The target is a bacterial four helix bundle protein. The site addressed by the nanobody binder is mostly helical, with adjoining loop residues, and mixes hydrophobic and charged side chains.

Target sequence: MEVFKIFEGVSDWCWEAVSKWPRFAQDTLGRHLVTSADSVNANLVEGDGRYSDPDATKFFVIARGSAREARLWIRRAVKRNLVRGDEGERQIEAIHCGARFLNNLISYRRKSKNRNMVKESSATYSTQQHAEADPFAEVMD

Starting nanobody: QVQLVESGGGLVQPGRSLRLSCAASGYPFVLRYFAWYRQAPGKQRELVASISILGGTKYADSVKGRFTISRDNGKNTVYLQMNSLKPEDTAVYYCNVDREGYWGQGTQVTVSS

Predicted structure:
Amino acid sequence: MEVFKIFEGVSDWCWEAVSKWPRFAQDTLGRHLVTSADSVNANLVEGDGRYSDPDATKFFVIARGSAREARLWIRRAVKRNLVRGDEGERQIEAIHCGARFLNNLISYRRKSKNRNMVKESSATYSTQQHAEADPFAEVMD
Amino acid sequence: QVQLVESGGGLVQPGRSLRLSCAASGYPFVLRYFAWYRQAPGKQRELVASISILGGTKYADSVKGRFTISRDNGKNTVYLQMNSLKPEDTAVYYCNVDREGYWGQGTQVTVSS
Repeated sequence: MEVFKIFEGVSDWCWEAVSKWPRFAQDTLGRHLVTSADSVNANLVEGDGRYSDPDATKFFVIARGSAREARLWIRRAVKRNLVRGDEGERQIEAIHCGARFLNNLISYRRKSKNRNMVKESSATYSTQQHAEADPFAEVMD
Repeated sequence: QVQLVESGGGLVQPGRSLRLSCAASGYPFVLRYFAWYRQAPGKQRELVASISILGGTKYADSVKGRFTISRDNGKNTVYLQMNSLKPEDTAVYYCNVDREGYWGQGTQVTVSS
């Protein structure tokens, strides 16, 4: 629930921001930003509808990739003076909060899908004492 | 380790309501799917209702419109609101997480005049 609201807020902000941009920016950067931002929750909903962990995890990974892409386009929008730096940073921090949730969700669901019955490493969900600066840093491109 | 504690069962007359609670401890509550199952004497355990991570719900046809599953992530608790109870709802009700083998002792619901 909370992760969906986080990305819904990012998506709504992106729509509102892009709607005010010059036409050239809307048709180029704006199209990519809105599409990637909206894709996060679209893939979350798809994955949430699956009890099969392998199927659900595929969609959660796609959602995380879309969140990473949206972050790229927000950074470009800031550099191109389409978005104020402080506004862009607030949205990137929201994306990071949502991405940390996605990382935890993906890791949790992968433990449940071990078909070879290989023993998993212990989870650290209950105690996360180290702040993470970039939640996408461990993600394979 | 997941621990599930069911409560709220009892003896009620037909047409009355009960609310079952399942307190969940251990791993992160918000990352889990939850379900209620029930088992009547001499019958197989059957799915009653389920709730997904984002709050999507599913119900057995026999309880649609009468039962409501919900979750409170702040209290790490799953509920089953059971309205318009019928004698055929008499069973032991079990809370389950992630469709895995984690089961409590259950809570008895008896609907009788």

All structures and effects come from comparing computational predictions of the interface, and none is measured. Numbering is sequential along each chain and follows no antibody scheme. Each round makes one mutation in the parent sequence, the best nanobody so far.

## Round 1: position 53

Isoleucine 53 to valine shortens a CDR2 residue whose backbone hydrogen-bonds to target Asp48. Predicted affinity decreases, and the parent sequence stays. The variant cannot be placed reliably, so its contacts offer no explanation.

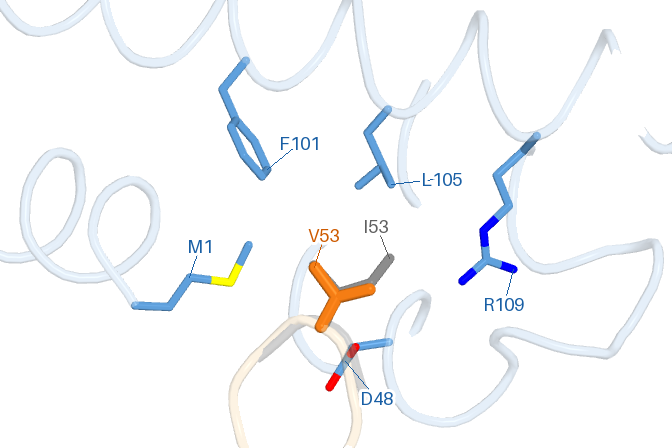
Isoleucine 53 (gray) to valine (orange), with target residues in blue, including Asp48, Phe101 and Leu105. Dashes in these pictures mark polar contacts in a single prediction; the description keeps to bonds found in a majority of the models.

## Round 2: position 51

Isoleucine 51 to leucine alters a CDR2 residue with no consistent target contact. The variant comes out behind in the prediction and is dropped. Its binding mode is uncertain, and any effect may be indirect, through loop support.

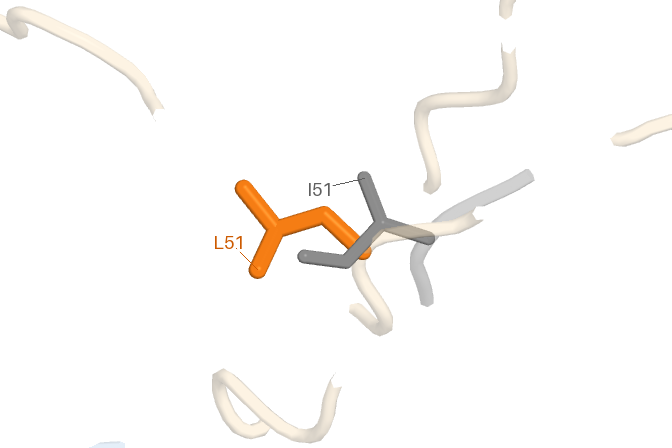
Isoleucine 51 to leucine, with no target residue near enough to draw.

## Round 3: position 30

Valine 30 to methionine lengthens a CDR1 side chain resting against target Phe101. Predicted affinity is lower, so valine remains. No dependable arrangement emerges, but a longer, flexible chain may fit poorly here.

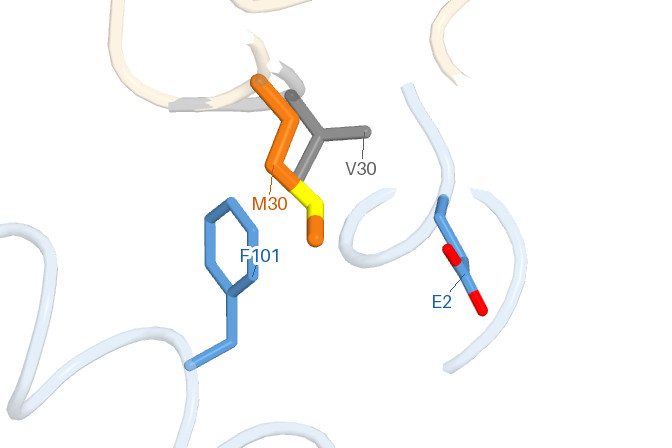
Valine 30 to methionine, with target Glu2 and Phe101.

## Round 4: position 54

Leucine 54 to tyrosine replaces a CDR2 residue that contacts target Met1, Phe4, Leu44, Val45 and Asp48, with a backbone hydrogen bond to Asp48. The variant is a poorer predicted binder and is discarded. Its placement is unresolved; the bulky, polar-tipped ring may not suit this largely hydrophobic patch.

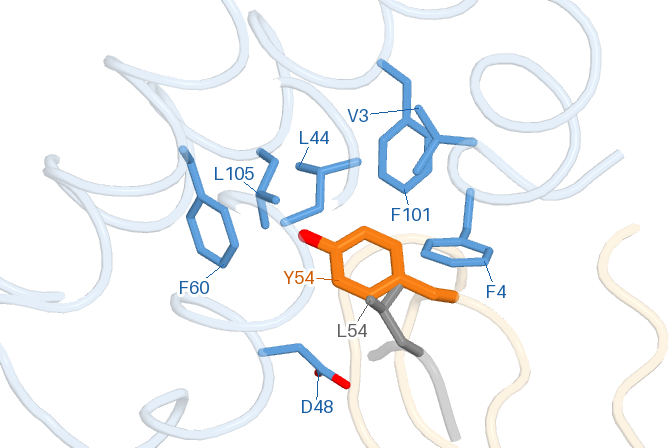
Leucine 54 to tyrosine, with target residues including Phe4, Leu44 and Asp48.

## Round 5: position 28

Proline 28 to valine changes a CDR1 residue lacking persistent target contact. The mutation is expected to reduce affinity and is not kept. The modelled complex is uncertain, though proline may help by restraining the loop.

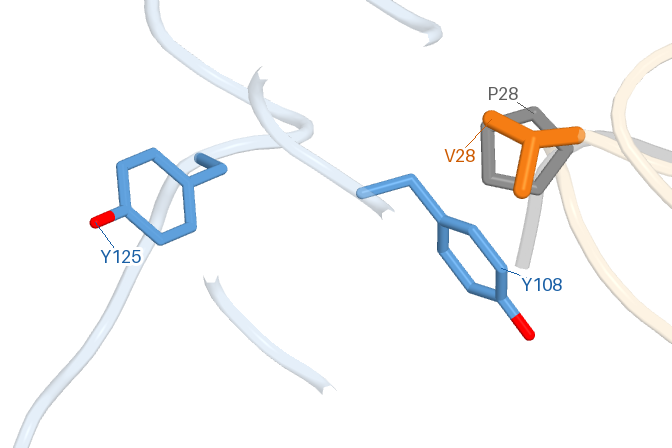
Proline 28 to valine, with target Tyr108 and Tyr125.

## Round 6: position 31

Leucine 31 to glutamate introduces a charge in CDR1. The leucine lies against target Phe101, Asn104, Leu105 and Tyr108, and its backbone hydrogen-bonds to Arg109. Predicted affinity decreases, and leucine stays. The new contacts cannot be assigned, but burying a carboxylate among mostly hydrophobic groups is probably costly.

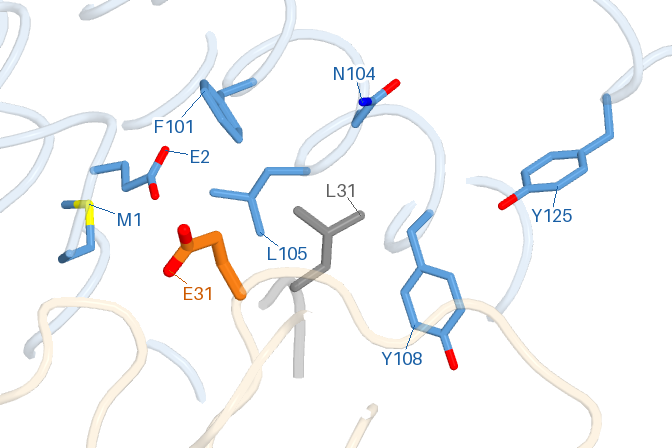
Leucine 31 to glutamate, with target residues including Phe101, Asn104, Leu105 and Tyr108.

## Round 7: position 98

Aspartate 98 to histidine replaces a CDR3 residue that forms a salt bridge with target Arg109 and both touches and hydrogen-bonds to Tyr108. The variant comes out behind in the prediction and is set aside. Its geometry is unreliable, but loss of the charge pair is a plausible cause.

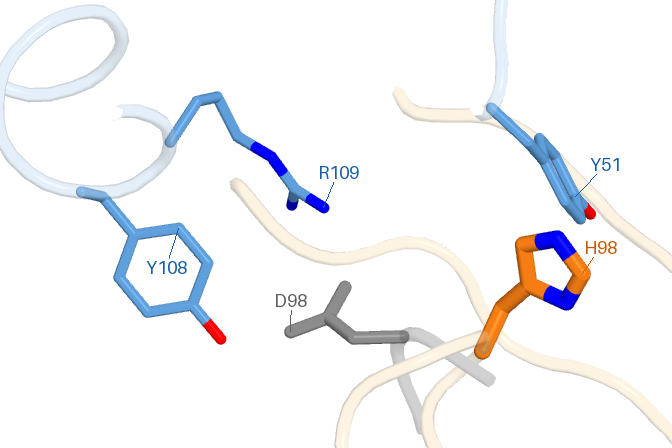
Aspartate 98 to histidine, overlaid on the parent pose, with target Tyr51, Tyr108 and Arg109.

## Round 8: position 53

Isoleucine 53 to asparagine puts a polar side chain where the backbone bonds to target Asp48. Predicted affinity is much lower, and isoleucine is retained. No trustworthy placement is found; the position may need nonpolar character.

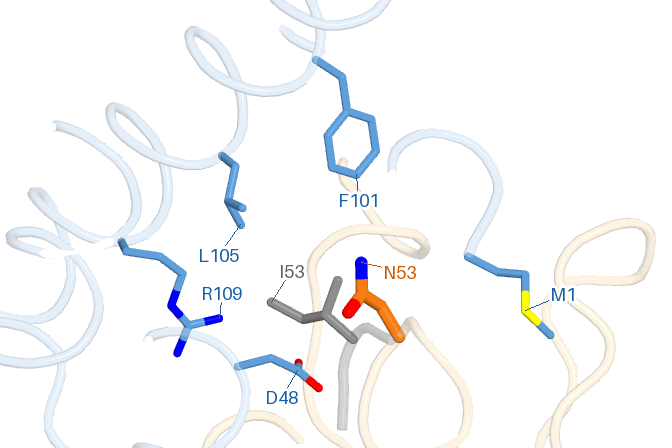
Isoleucine 53 to asparagine, overlaid on the parent pose, with target residues including Asp48, Phe101 and Leu105.

## Round 9: position 99

Arginine 99 to phenylalanine changes a CDR3 residue lying against target Tyr51. Predicted affinity increases, and the variant becomes the parent sequence. Phe99 keeps that contact, while binder Tyr33 gains one with target Asp48. An aromatic ring probably complements the tyrosine better than a flexible, charged chain.

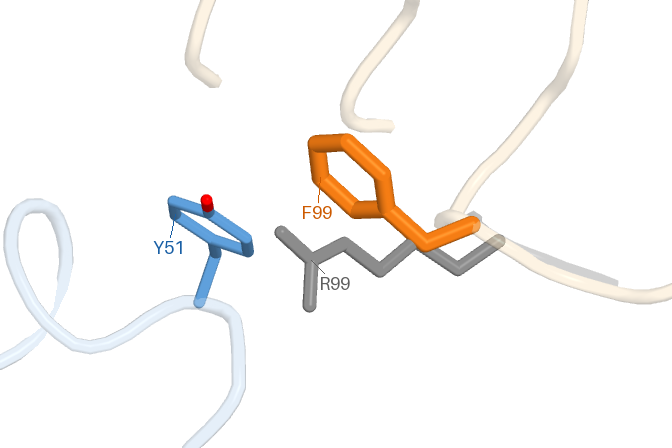
Arginine 99 to phenylalanine, with target Tyr51.

## Round 10: position 53

Isoleucine 53 to tyrosine enlarges the residue whose main chain bonds to target Asp48. The variant is a far poorer predicted binder and is dropped. Its orientation is undetermined. Together with asparagine, it suggests that this position tolerates polarity or bulk poorly.

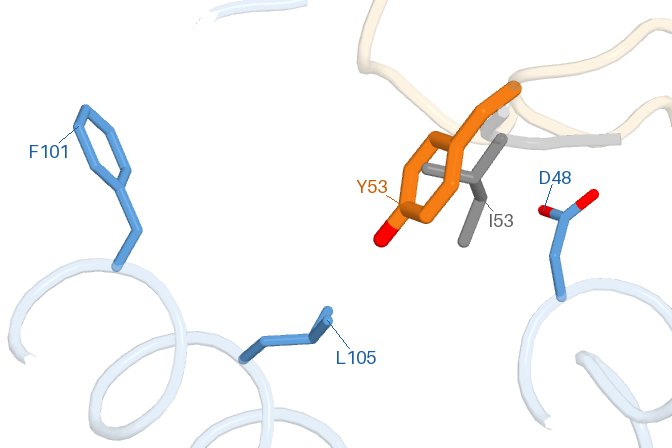
Isoleucine 53 to tyrosine, with target Asp48, Phe101 and Leu105.

## Round 11: position 32

Arginine 32 to alanine truncates a CDR1 side chain in contact with target Tyr108. The variant comes out ahead in the prediction, and Ala32 joins Phe99 in the parent sequence. Alanine only grazes target Tyr108 and Arg109, so the benefit may come from removing bulk or a positive charge near Arg109.

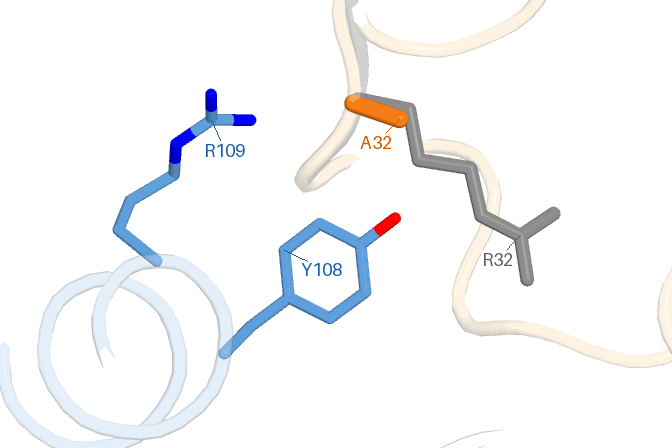
Arginine 32 to alanine, with the parent overlaid on the new pose beside target Tyr108 and Arg109.

## Round 12: position 27

Tyrosine 27 to phenylalanine removes the hydroxyl from a CDR1 residue in marginal contact with target Tyr108. Predicted affinity is higher, and the mutation is carried forward. Its own contact remains marginal, but binder Ser52 now meets target Tyr51, and binder Asp98 regains packing against Tyr108. A subtle adjustment of the loops may be responsible.

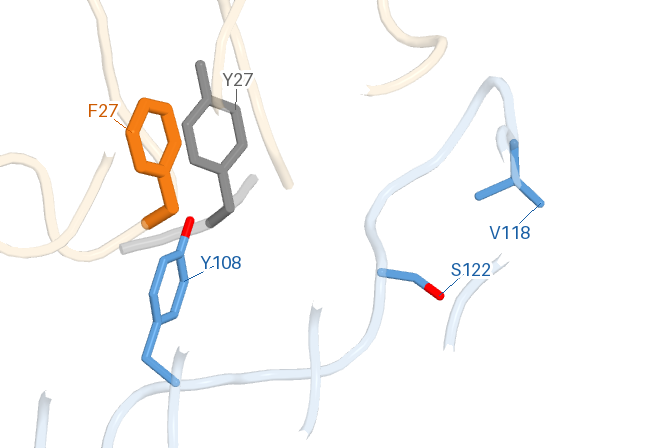
Tyrosine 27 to phenylalanine, with target Tyr108, Val118 and Ser122.

## Round 13: position 33

Tyrosine 33 to arginine replaces a CDR1 residue that contacts target Asp48, Tyr51 and Arg109 and hydrogen-bonds to the Asp48 backbone. Predicted affinity is about unchanged, so the parent sequence stands.

In a shifted pose, Arg33 bonds to the backbone of target Tyr51 and forms a salt bridge with target Asp53, but lies against the like-charged Arg109. Binder Ser50 and Ser52 lose their contacts with Tyr51. These gains and losses appear to cancel.

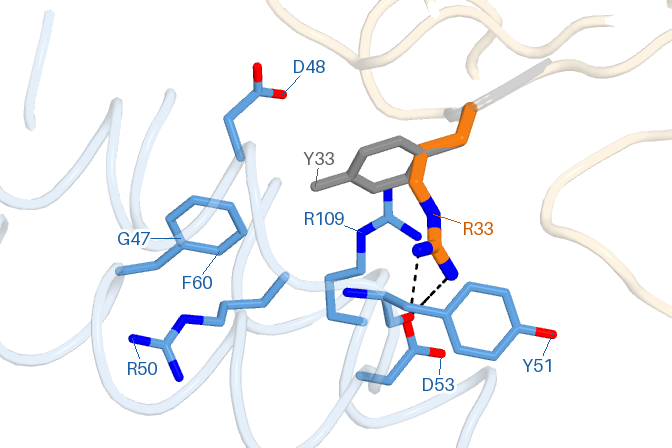
Tyrosine 33 to arginine, with target residues including Asp48, Tyr51, Asp53 and Arg109.

## Round 14: position 53

Isoleucine 53 to valine is now made alongside Phe27, Ala32 and Phe99, with the isoleucine backbone still bonded to target Asp48. The variant comes out roughly level in the prediction and is not adopted.

Valine keeps the bond and touches target Phe101 as the nanobody shifts. Binder Tyr33 gains a hydrogen bond to Asp48, and binder Asp98 reaches target Tyr51. However, binder Leu31 loses its bond to Arg109, and Ser50 and Ser52 disengage from Tyr51. The contrast with round 1 suggests that this mutation's effect depends on the surrounding sequence.

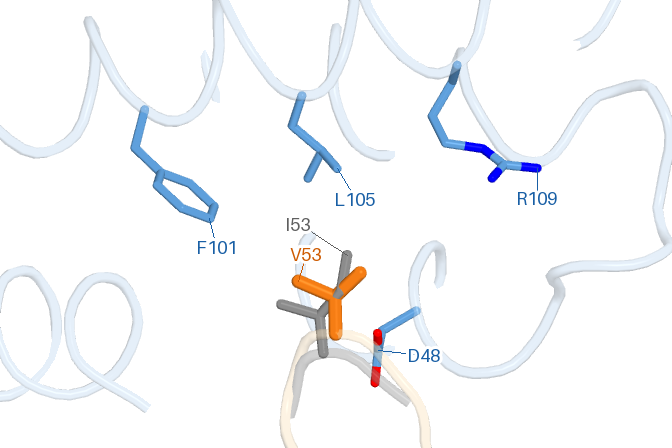
Isoleucine 53 to valine, with target Asp48, Phe101, Leu105 and Arg109.

## Round 15: position 98

Aspartate 98 to phenylalanine places a ring at the position that engages target Tyr108 and Arg109. The mutation is expected to reduce affinity, and aspartate stays.

Phe98 instead contacts target Tyr51 and Ser52, and the nanobody moves. Binder Ile53, Phe99 and Glu100 gain contacts with target Leu105, Arg109 and Tyr108, respectively, while binder Leu31 and Tyr33 lose theirs with Arg109. As with histidine, the missing salt bridge is a likely cause.

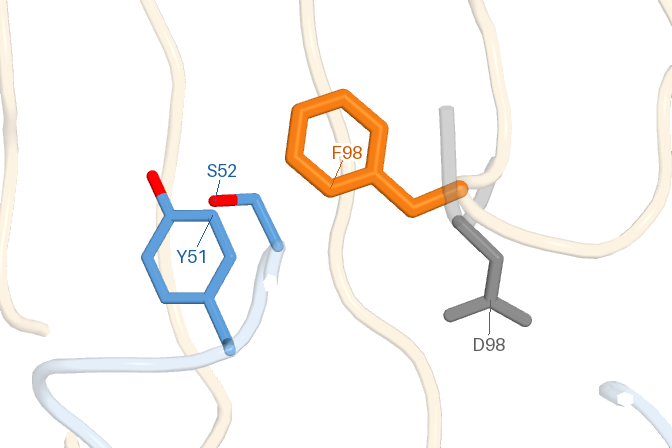
Aspartate 98 to phenylalanine, with the parent overlaid on the new pose beside target Tyr51 and Ser52.

## Round 16: position 31

Leucine 31 to glutamine puts a neutral amide where leucine meets target Phe101, Asn104, Leu105 and Tyr108 and bonds through its backbone to Arg109. Predicted affinity decreases sharply, and leucine is kept. Glutamine touches the same patch but loses the backbone bond. Taken with glutamate, this suggests that the patch needs a hydrophobic partner.

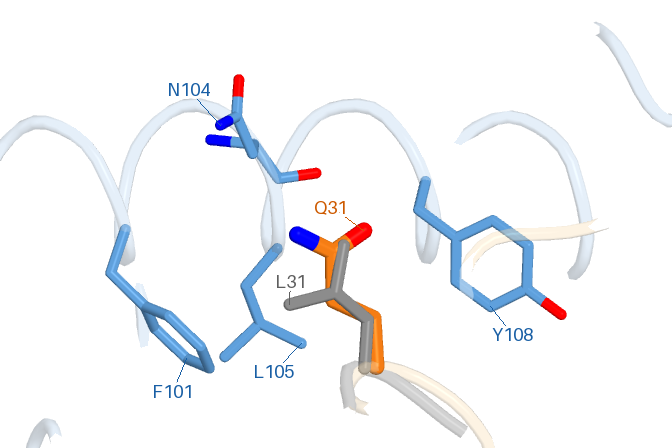
Leucine 31 to glutamine, with target Phe101, Asn104, Leu105 and Tyr108.

## Final design and target preferences

The best design combines tyrosine 27 to phenylalanine, arginine 32 to alanine and arginine 99 to phenylalanine. It is a far better predicted binder than the start, and its interface is modelled with confidence.

Final nanobody: QVQLVESGGGLVQPGRSLRLSCAASGFPFVLAYFAWYRQAPGKQRELVASISILGGTKYADSVKGRFTISRDNGKNTVYLQMNSLKPEDTAVYYCNVDFEGYWGQGTQVTVSS

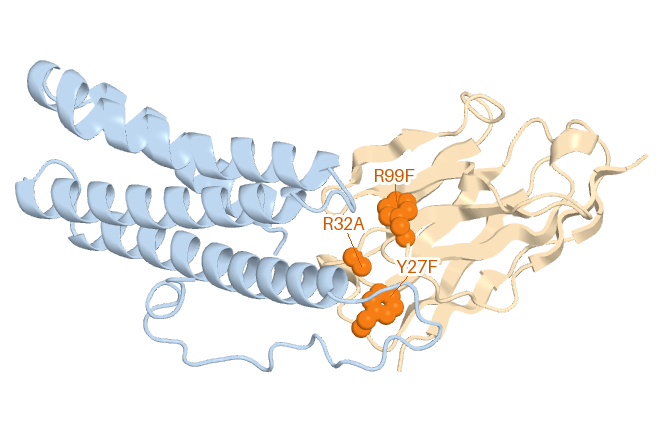
The final complex, with the target pale blue, the nanobody pale orange and the mutated side chains as orange spheres.

The predictions favor leucine at binder position 31, against target Phe101, Leu105 and Tyr108, and at 54, against target Phe4, Leu44 and Val45. They also favor aspartate at 98, paired with target Arg109, and phenylalanine at 99, against target Tyr51. Binder Tyr33 and CDR2 supply hydrogen bonds around target Asp48 and Tyr51, although arginine at 33 fares about as well. Nearby, the preferred binder residues are Phe27, Pro28, Val30, a small Ala32, Ile51 and an aliphatic residue at 53, where isoleucine is the safer choice.

The predictions disfavor polar residues at 31, asparagine or tyrosine at 53, tyrosine at 54 and loss of the acid at 98. The arginines at 32 and 99 are better replaced by the nonpolar residues above.